The target was a DUF559 domain-containing protein from Alphaproteobacteria.

Target sequence (residues cited without a prefix): MYPVRRQISPHAARLRRDMTDVERKLWLAVRNRRLNGFKFRRQATVGPFIVDFLCIEARLIVELDGGQHGETADAPRTAYLEARGFRVLRFWNNDVIESFDGVLECIGRALASR

Starting antibody Fv (heavy chain H: and light chain L:, each numbered sequentially): VH: QVQLQESGPGLVKPSETLSLTCTVSGFSVNDHQWHWVRQAPGKGLEWLGVILVDGSTYYNTPFTSRLTISVDTSKNQFSLKLSSVTAADTAVYYCAREDDLALDHWGQGTLVTVSS VL: EIVLTQSPDFQSVTPKEKVTITCRASQSVVMMLHWYQQKPDQSPKLLIKHASELASGIPSRFSGSGSGTDFTLTINSLEAEDAATYYCQQGFRRPYTFGQGTKLEIK

Predicted structure:
Amino acid sequence: MYPVRRQISPHAARLRRDMTDVERKLWLAVRNRRLNGFKFRRQATVGPFIVDFLCIEARLIVELDGGQHGETADAPRTAYLEARGFRVLRFWNNDVIESFDGVLECIGRALASR
Amino acid sequence: QVQLQESGPGLVKPSETLSLTCTVSGFSVNDHQWHWVRQAPGKGLEWLGVILVDGSTYYNTPFTSRLTISVDTSKNQFSLKLSSVTAADTAVYYCAREDDLALDHWGQGTLVTVSS
Amino acid sequence: EIVLTQSPDFQSVTPKEKVTITCRASQSVVMMLHWYQQKPDQSPKLLIKHASELASGIPSRFSGSGSGTDFTLTINSLEAEDAATYYCQQGFRRPYTFGQGTKLEIK
Repeated sequence: MYPVRRQISPHAARLRRDMTDVERKLWLAVRNRRLNGFKFRRQATVGPFIVDFLCIEARLIVELDGGQHGETADAPRTAYLEARGFRVLRFWNNDVIESFDGVLECIGRALASR
Repeated sequence: QVQLQESGPGLVKPSETLSLTCTVSGFSVNDHQWHWVRQAPGKGLEWLGVILVDGSTYYNTPFTSRLTISVDTSKNQFSLKLSSVTAADTAVYYCAREDDLALDHWGQGTLVTVSS
Repeated sequence: EIVLTQSPDFQSVTPKEKVTITCRASQSVVMMLHWYQQKPDQSPKLLIKHASELASGIPSRFSGSGSGTDFTLTINSLEAEDAATYYCQQGFRRPYTFGQGTKLEIK
């Protein structure tokens, strides 16, 4: 369970807005089963974690990263998700902007497997 | 366990069609993307193309007019046809399975020689 | 087309030493960079997927790092059985491509 705050700093609001633009771009491509008929959910809960995009049917999680790496810092989280049978794909926000069709291709291929 | 086995003629005449089949064991051919990769003698690996679960195919640029990849669900196989071959098409041909976006299983490879 | 350039092309290495092989992509492949090992007269074998994730059954002396355009395969404490050619491969944008290979020999 995560705390809910009603007061948001201007810095946090700006960061959330920037992430929302890239997240929205991907959401518009996958919502309503638009990507190969699979259902995605945004900001979904898996155990103690909230993930950016979740497809239960394919047991696929897609994460957008606005910062640098985070792979080693996220290792316990990734291990938790993978232990529950989920695969985790990560993309940097600029990759979504600059290589969107490639990102969708990767997601589509991961959805089709299994 | 997943096993892949290439089969087909080892010798093909110039201008004819090279035809290979990959037999898939331990998994359904319908559940993954399948690739063909080749390696000319003494050279590196060259990606040829892929067939996706939905049947869509994508080929490396030099091969778009000559290459066909297909699936035979009833035999649990996928195949490669490369038309109008020349000596430059002499290579070891590998079939490979895509899992989690990487090529995690490869066949043993089959040498195809293009010669008169 | 994304060109992958490996370095070095060839290296002769003493057992137990640390070996580093690099792969540079001509444009970002995000983390969709994979490493394969190919021993003489054998099929390629997946070592590392997604830049840094060890494939099933691969010894822990192998590791990978990097993202975007610059990637590294490291073999800590090389063993004689590691004599092989190593290839990086990007699976991000079609056509998918391989590096030219790095051949490791054991002294």

All structures and binding effects described here were computed, and none was measured.

## Mutant 1: L:F92Y and L:R94P

The takeaway for L:F92Y with L:R94P was that predicted binding deteriorated sharply from the starting design, the first reference. In CDR-L3, L:F92 had rested against S99, G102, V103 and C106, while L:R94 had formed a salt bridge with E105. The mutant could not be placed reliably. An added hydroxyl, a lost charge or proline's rigid backbone could each have been responsible.

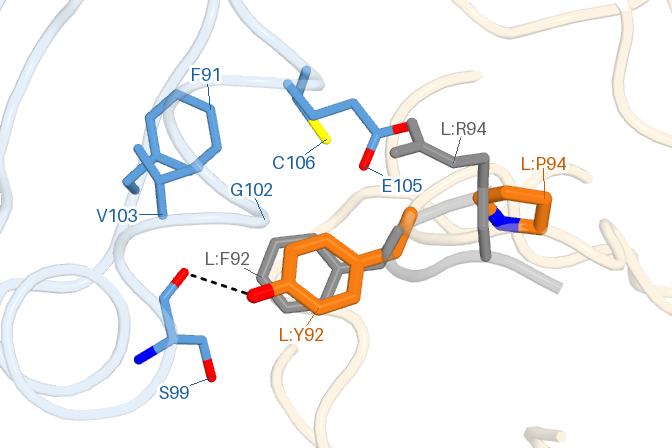
L:F92Y and L:R94P are shown with G102, V103, E105 and C106, with old side chains gray, new ones orange and target residues blue. Only one of the repeated predictions is pictured each time, with dashes for its possible hydrogen bonds; a bond that most other predictions lack is treated as absent in the text.

## Mutant 2: H:Q33N and H:L52T

Given H:Q33N and H:L52T, the antibody was expected to bind far worse. H:Q33 in CDR-H1 had hydrogen-bonded to S113 and the R109 backbone, whereas H:L52 in CDR-H2 had only grazed R109. No dependable model emerged, perhaps because the shorter side chains lacked reach.

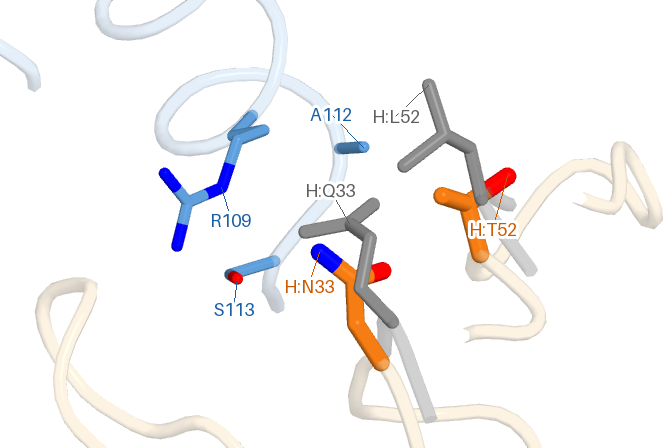
H:Q33N and H:L52T are shown with R109, A112 and S113.

## Mutant 3: L:H50F and L:S52H

In the models, the L:H50F and L:S52H mutant seemed to bind far less strongly than the reference. The original CDR-L2 residues had merely brushed L89 and E71, respectively. Such marginal contacts did not explain why the mutant lacked a convincing binding mode.

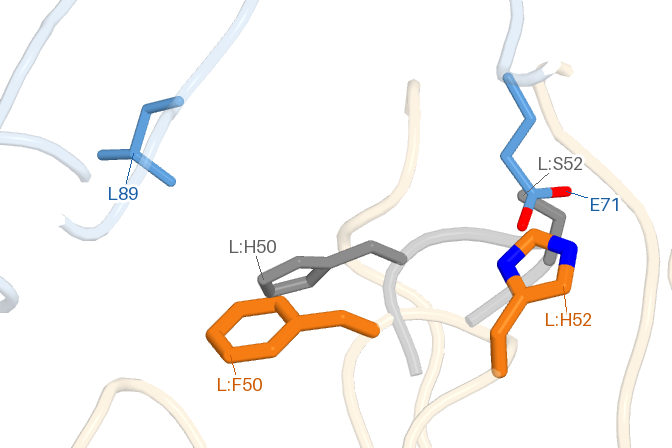
L:H50F and L:S52H are shown with E71 and L89.

## Mutant 4: H:H32Y and L:M31N

With H:H32Y and L:M31N, predicted binding went up. In CDR-H1, a histidine that had scarcely reached S113 became a tyrosine lying against R114. In CDR-L1, a methionine with no stable partner became an asparagine hydrogen-bonded to the R90 backbone. Aromatic rings pack well against arginine, and amides suit the exposed backbone of a strand, so either mutation may have helped. Both entered the new reference.

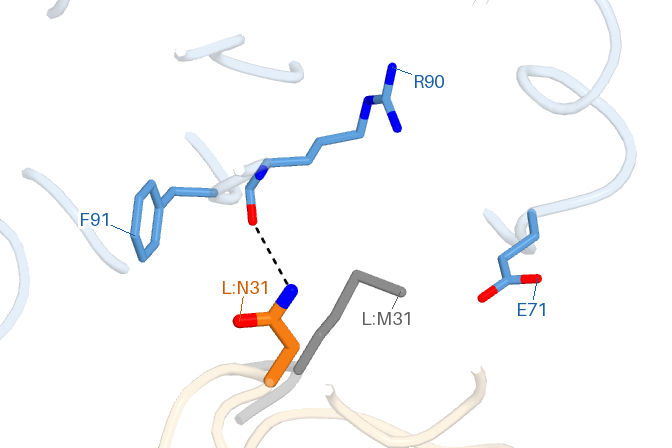
L:M31N is shown with E71, R90 and F91.

## Mutant 5: H:Q33N

For H:Q33N alone, the takeaway was that computed binding deteriorated. Asparagine kept the hydrogen bond that glutamine had made to the R109 backbone, so the contacts offered no clear explanation. Being one methylene shorter, it may have made that bond with poorer geometry.

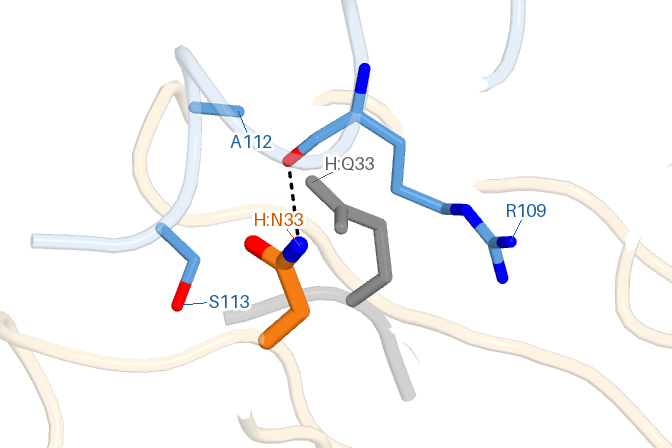
H:Q33N is shown with R109, A112 and S113.

## Mutant 6: H:E98Q

An antibody given H:E98Q was predicted to bind much worse. H:E98 in CDR-H3 had packed against R109 and formed a salt bridge with it. The neutral amide, though similar in shape, yielded no trustworthy complex, suggesting that the charge mattered either at the interface or within the antibody.

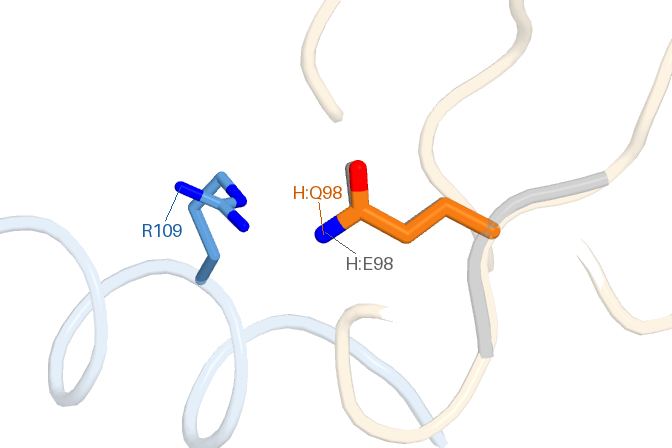
H:E98Q is overlaid on the reference pose beside R109.

## Mutant 7: H:Y58E

As modelled, the H:Y58E mutant appeared to bind about as strongly as the reference, and it was not kept. Neither residue at this CDR-H2 position made lasting contact with the target. Elsewhere, L:M32 left C106, and H:E98 lost its packing and salt bridge with R109. Loss of that bridge alone therefore seemed insufficient to explain mutant 6.

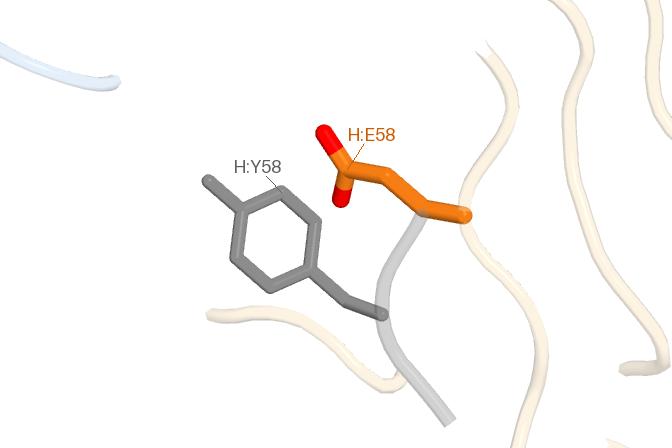
H:Y58E is shown with no target residue near enough to draw.

## Mutant 8: H:Q33E and L:V30I

H:Q33E with L:V30I sent predicted binding far below the reference. H:Q33 had bonded to the R109 backbone, and L:V30 in CDR-L1 had sat against F91 and D95. The mutant's placement was uncertain. Glutamate lacks glutamine's hydrogen-bond donor and isoleucine needs more room than valine, but these possible costs could not be separated.

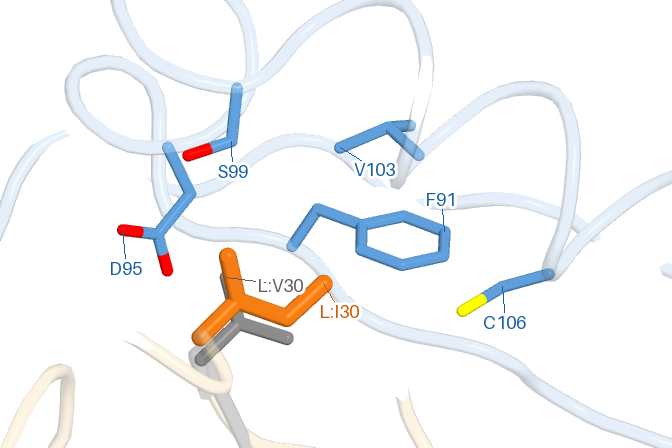
L:V30I is shown with F91, D95 and S99.

## Mutant 9: H:D99Y and L:G91S

The upshot of H:D99Y with L:G91S was that predicted binding improved. H:D99 in CDR-H3 had no consistent partner in the reference, whereas tyrosine packed against R87, again pairing a ring with an arginine. In CDR-L3, serine preserved the hydrogen bond from glycine's backbone to R109.

R109 also gained a bond to the L:F92 backbone and packing from L:R94, while the contacts of H:E98 with R109 and L:M32 with C106 disappeared. Neither mutation could be credited alone, and both were carried forward.

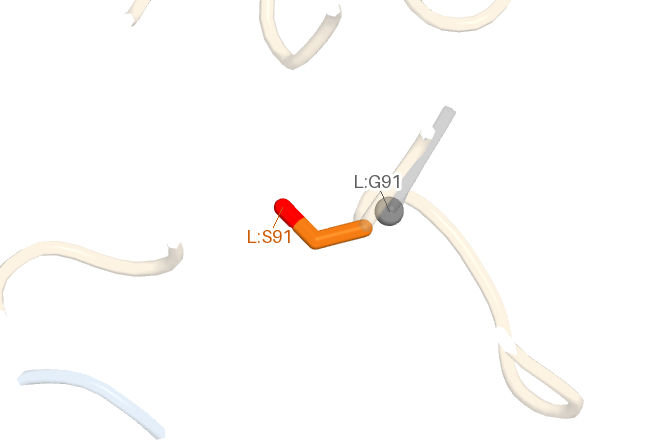
L:G91S is shown with no target residue close enough to include.

## Mutant 10: L:S91D

Given L:S91D, the antibody was expected to bind far worse. Aspartate retained the backbone bond to R109 and added packing and a salt bridge there, but the antibody shifted. H:E98 regained its bridge to R109, H:D100 bonded to the R114 backbone, and H:L101 reached A110. Meanwhile, H:D31 lost its backbone bond to R114, and H:Y99 and H:D100 both left R87. A locally attractive charge pair had apparently come at the expense of the overall fit.

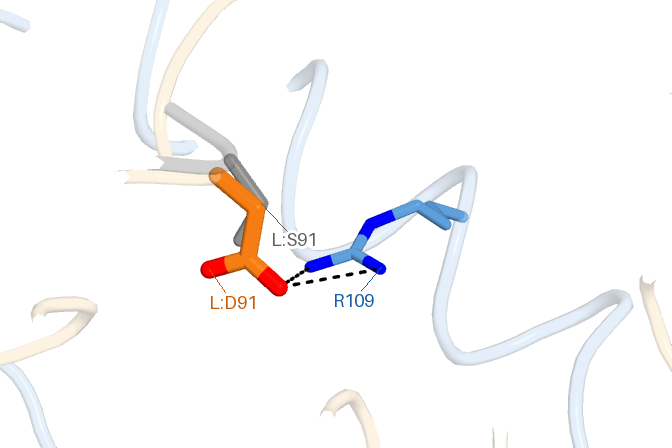
L:S91D is shown with R109.

## Mutant 11: H:D100Q and L:F92S

The H:D100Q and L:F92S mutant seemed, by computation, to bind much less strongly than the reference. H:D100 in CDR-H3 had leaned on R87, while L:F92 had covered S99, G102, V103 and C106 and bonded to R109 through its backbone. No reliable complex was obtained. Serine probably could not replace the ring's broad packing surface, although glutamine may also have contributed.

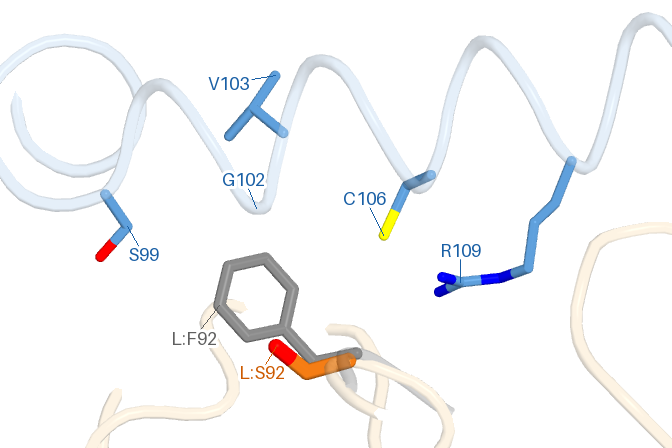
L:F92S is overlaid on the reference pose with S99, G102, V103, C106 and R109.

## Mutant 12: L:N31E and L:M32L

With L:N31E and L:M32L, computed binding fell steeply. These CDR-L1 neighbors had held a target strand, L:N31 by bonding to the R90 backbone and L:M32 by packing against F91. The mutant's orientation was unresolved. Losing the amide donor or replacing flexible methionine with branched leucine might have spoiled that fit.

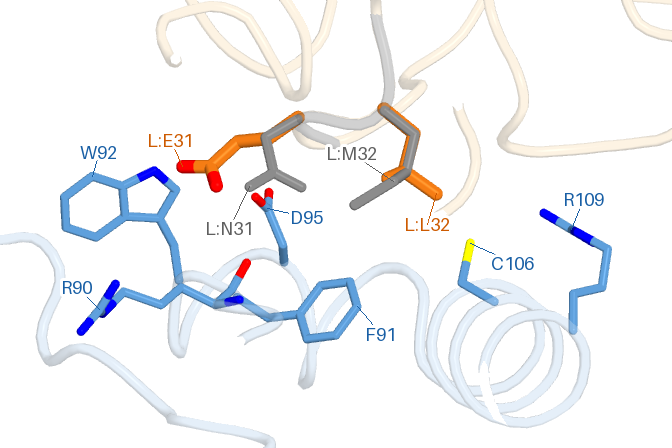
L:N31E and L:M32L are overlaid on the reference pose with R90, F91 and C106.

## Mutant 13: H:D100N

The takeaway for H:D100N was that predicted binding improved, and this mutant became the reference. Aspartate had packed only against R87. Asparagine kept that contact, reached L89 and hydrogen-bonded to the V88 backbone. Elsewhere, H:V53 met S113, and framework residue L:K49 formed a salt bridge with E82. The amide probably suited the strand because it supplied a hydrogen-bond donor with almost no added bulk.

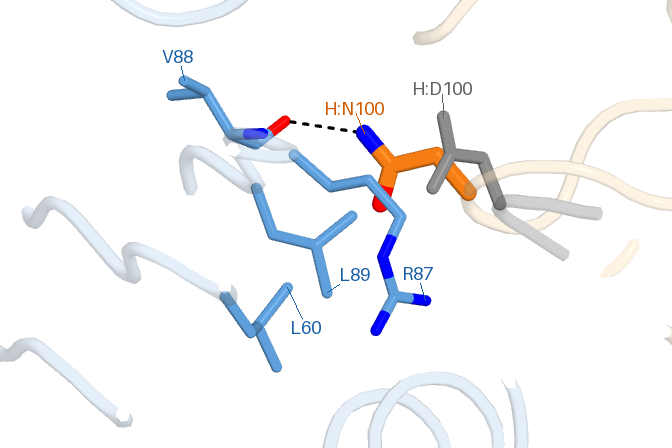
H:D100N is shown with L60, R87, V88 and L89.

## Mutant 14: L:N31T and L:R94A

An antibody given L:N31T and L:R94A was predicted to bind about as well as the reference, which stayed in place. Threonine preserved the bond to the R90 backbone. Alanine gave up packing against R109 but also removed a positive charge beside it, possibly an even trade. Elsewhere, H:E98 paired with R109 and L:S67 engaged W92, while H:N100 left L89 and L:F92 lost its bond to R109.

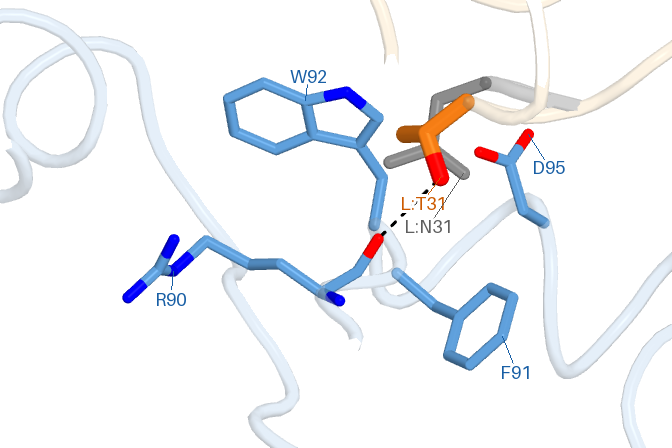
L:N31T is shown with R90, F91, W92 and D95.

## Mutant 15: L:F92K

In the models, the L:F92K mutant appeared to bind far less strongly than the reference. Phenylalanine had lain against G102 and C106, with its backbone bonded to R109. Lysine kept only the C106 contact, the antibody moved, and H:D31 lost its backbone bond, packing and salt bridge with R114. A flexible, charged chain was probably a poor substitute for a flat ring on this largely nonpolar patch of helix.

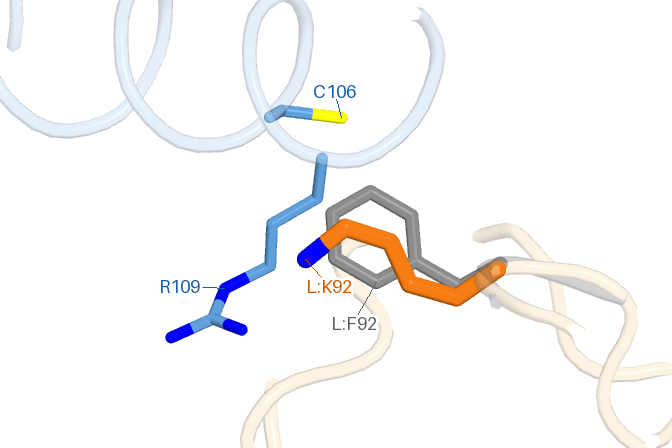
L:F92K is shown with C106 and R109, with the reference overlaid on the mutant's pose.

## Mutant 16: H:Y32R and H:L101R

H:Y32R with H:L101R brought predicted binding sharply down. H:Y32 had rested on R114, and H:L101 in CDR-H3 had touched both L89 and C106. No credible arrangement was found for the mutant. Repulsion from R114 and burial of a charge in a hydrophobic site were both plausible causes.

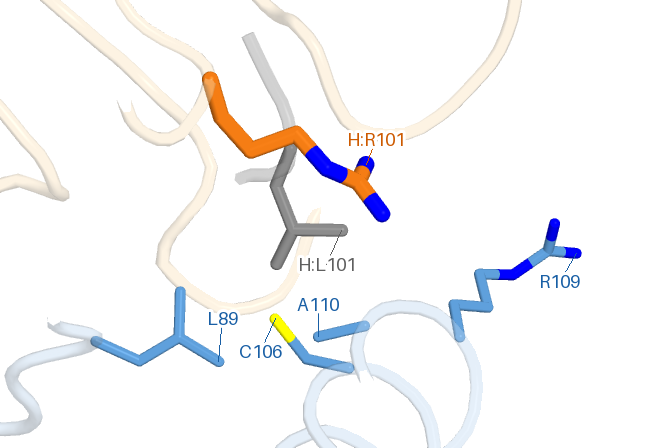
H:L101R is shown with L89, C106, R109 and A110.

## Mutant 17: H:L101M and L:H50I

For H:L101M with L:H50I, the upshot was that computed binding deteriorated greatly. H:L101 had packed against L89 and C106, while L:H50 had only skimmed V88 and L89. The mutant could not be positioned with confidence, although both replacements were hydrophobic. Leucine's shape may have mattered, but so may the histidine, which mutant 3 had also replaced.

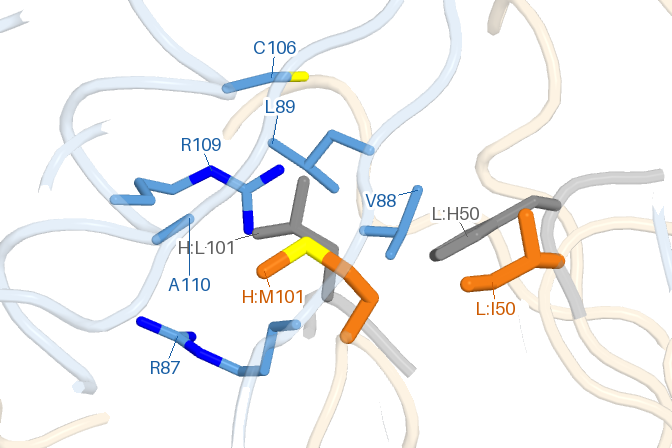
H:L101M and L:H50I are shown with V88, L89 and C106.

## What the target favored

Mutant 13 was the best design, with far better predicted binding than the start. It carried H:H32Y, H:D99Y, H:D100N, L:M31N and L:G91S.

Final sequence: VH: QVQLQESGPGLVKPSETLSLTCTVSGFSVNDYQWHWVRQAPGKGLEWLGVILVDGSTYYNTPFTSRLTISVDTSKNQFSLKLSSVTAADTAVYYCAREYNLALDHWGQGTLVTVSS VL: EIVLTQSPDFQSVTPKEKVTITCRASQSVVNMLHWYQQKPDQSPKLLIKHASELASGIPSRFSGSGSGTDFTLTINSLEAEDAATYYCQQSFRRPYTFGQGTKLEIK

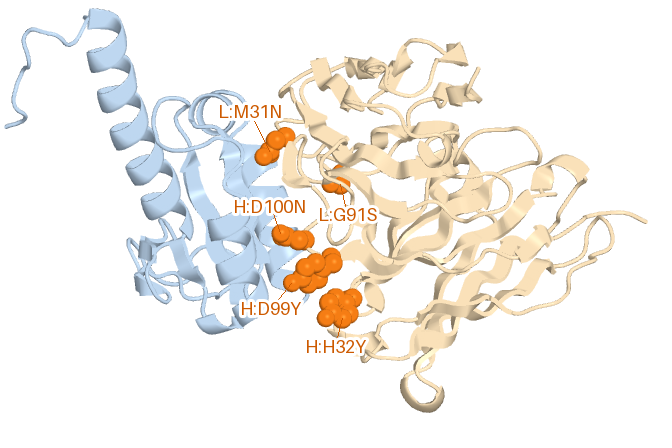
The final complex is shown with the target pale blue, the antibody pale orange and side chains that differ from the start as orange spheres.

Along the target strand from R87 to F91, the predictions favored small, neutral side chains able to hydrogen-bond to the backbone: asparagine at H:100, the only gain traced to a single mutation, and asparagine or threonine at L:31. The favored design also set tyrosines at H:32 and H:99 against R114 and R87. Its hydrophobic contacts came from L:F92 on G102 and C106, H:L101 on L89 and C106, and L:V30 and L:M32 on F91. Around R109, the models preferred glutamine at H:33, glutamate at H:98 and a small, uncharged residue at L:91.

The predictions argued against shortening H:Q33, neutralizing H:E98, replacing the L:F92 ring with a charged chain, or adding an acid at L:91 simply because an arginine lay nearby. Changes to H:L101 and L:H50 also looked risky, though they were tested only in pairs. Overall, close packing and bonds to the target's backbone appeared to be better guides to predicted binding than additional salt bridges.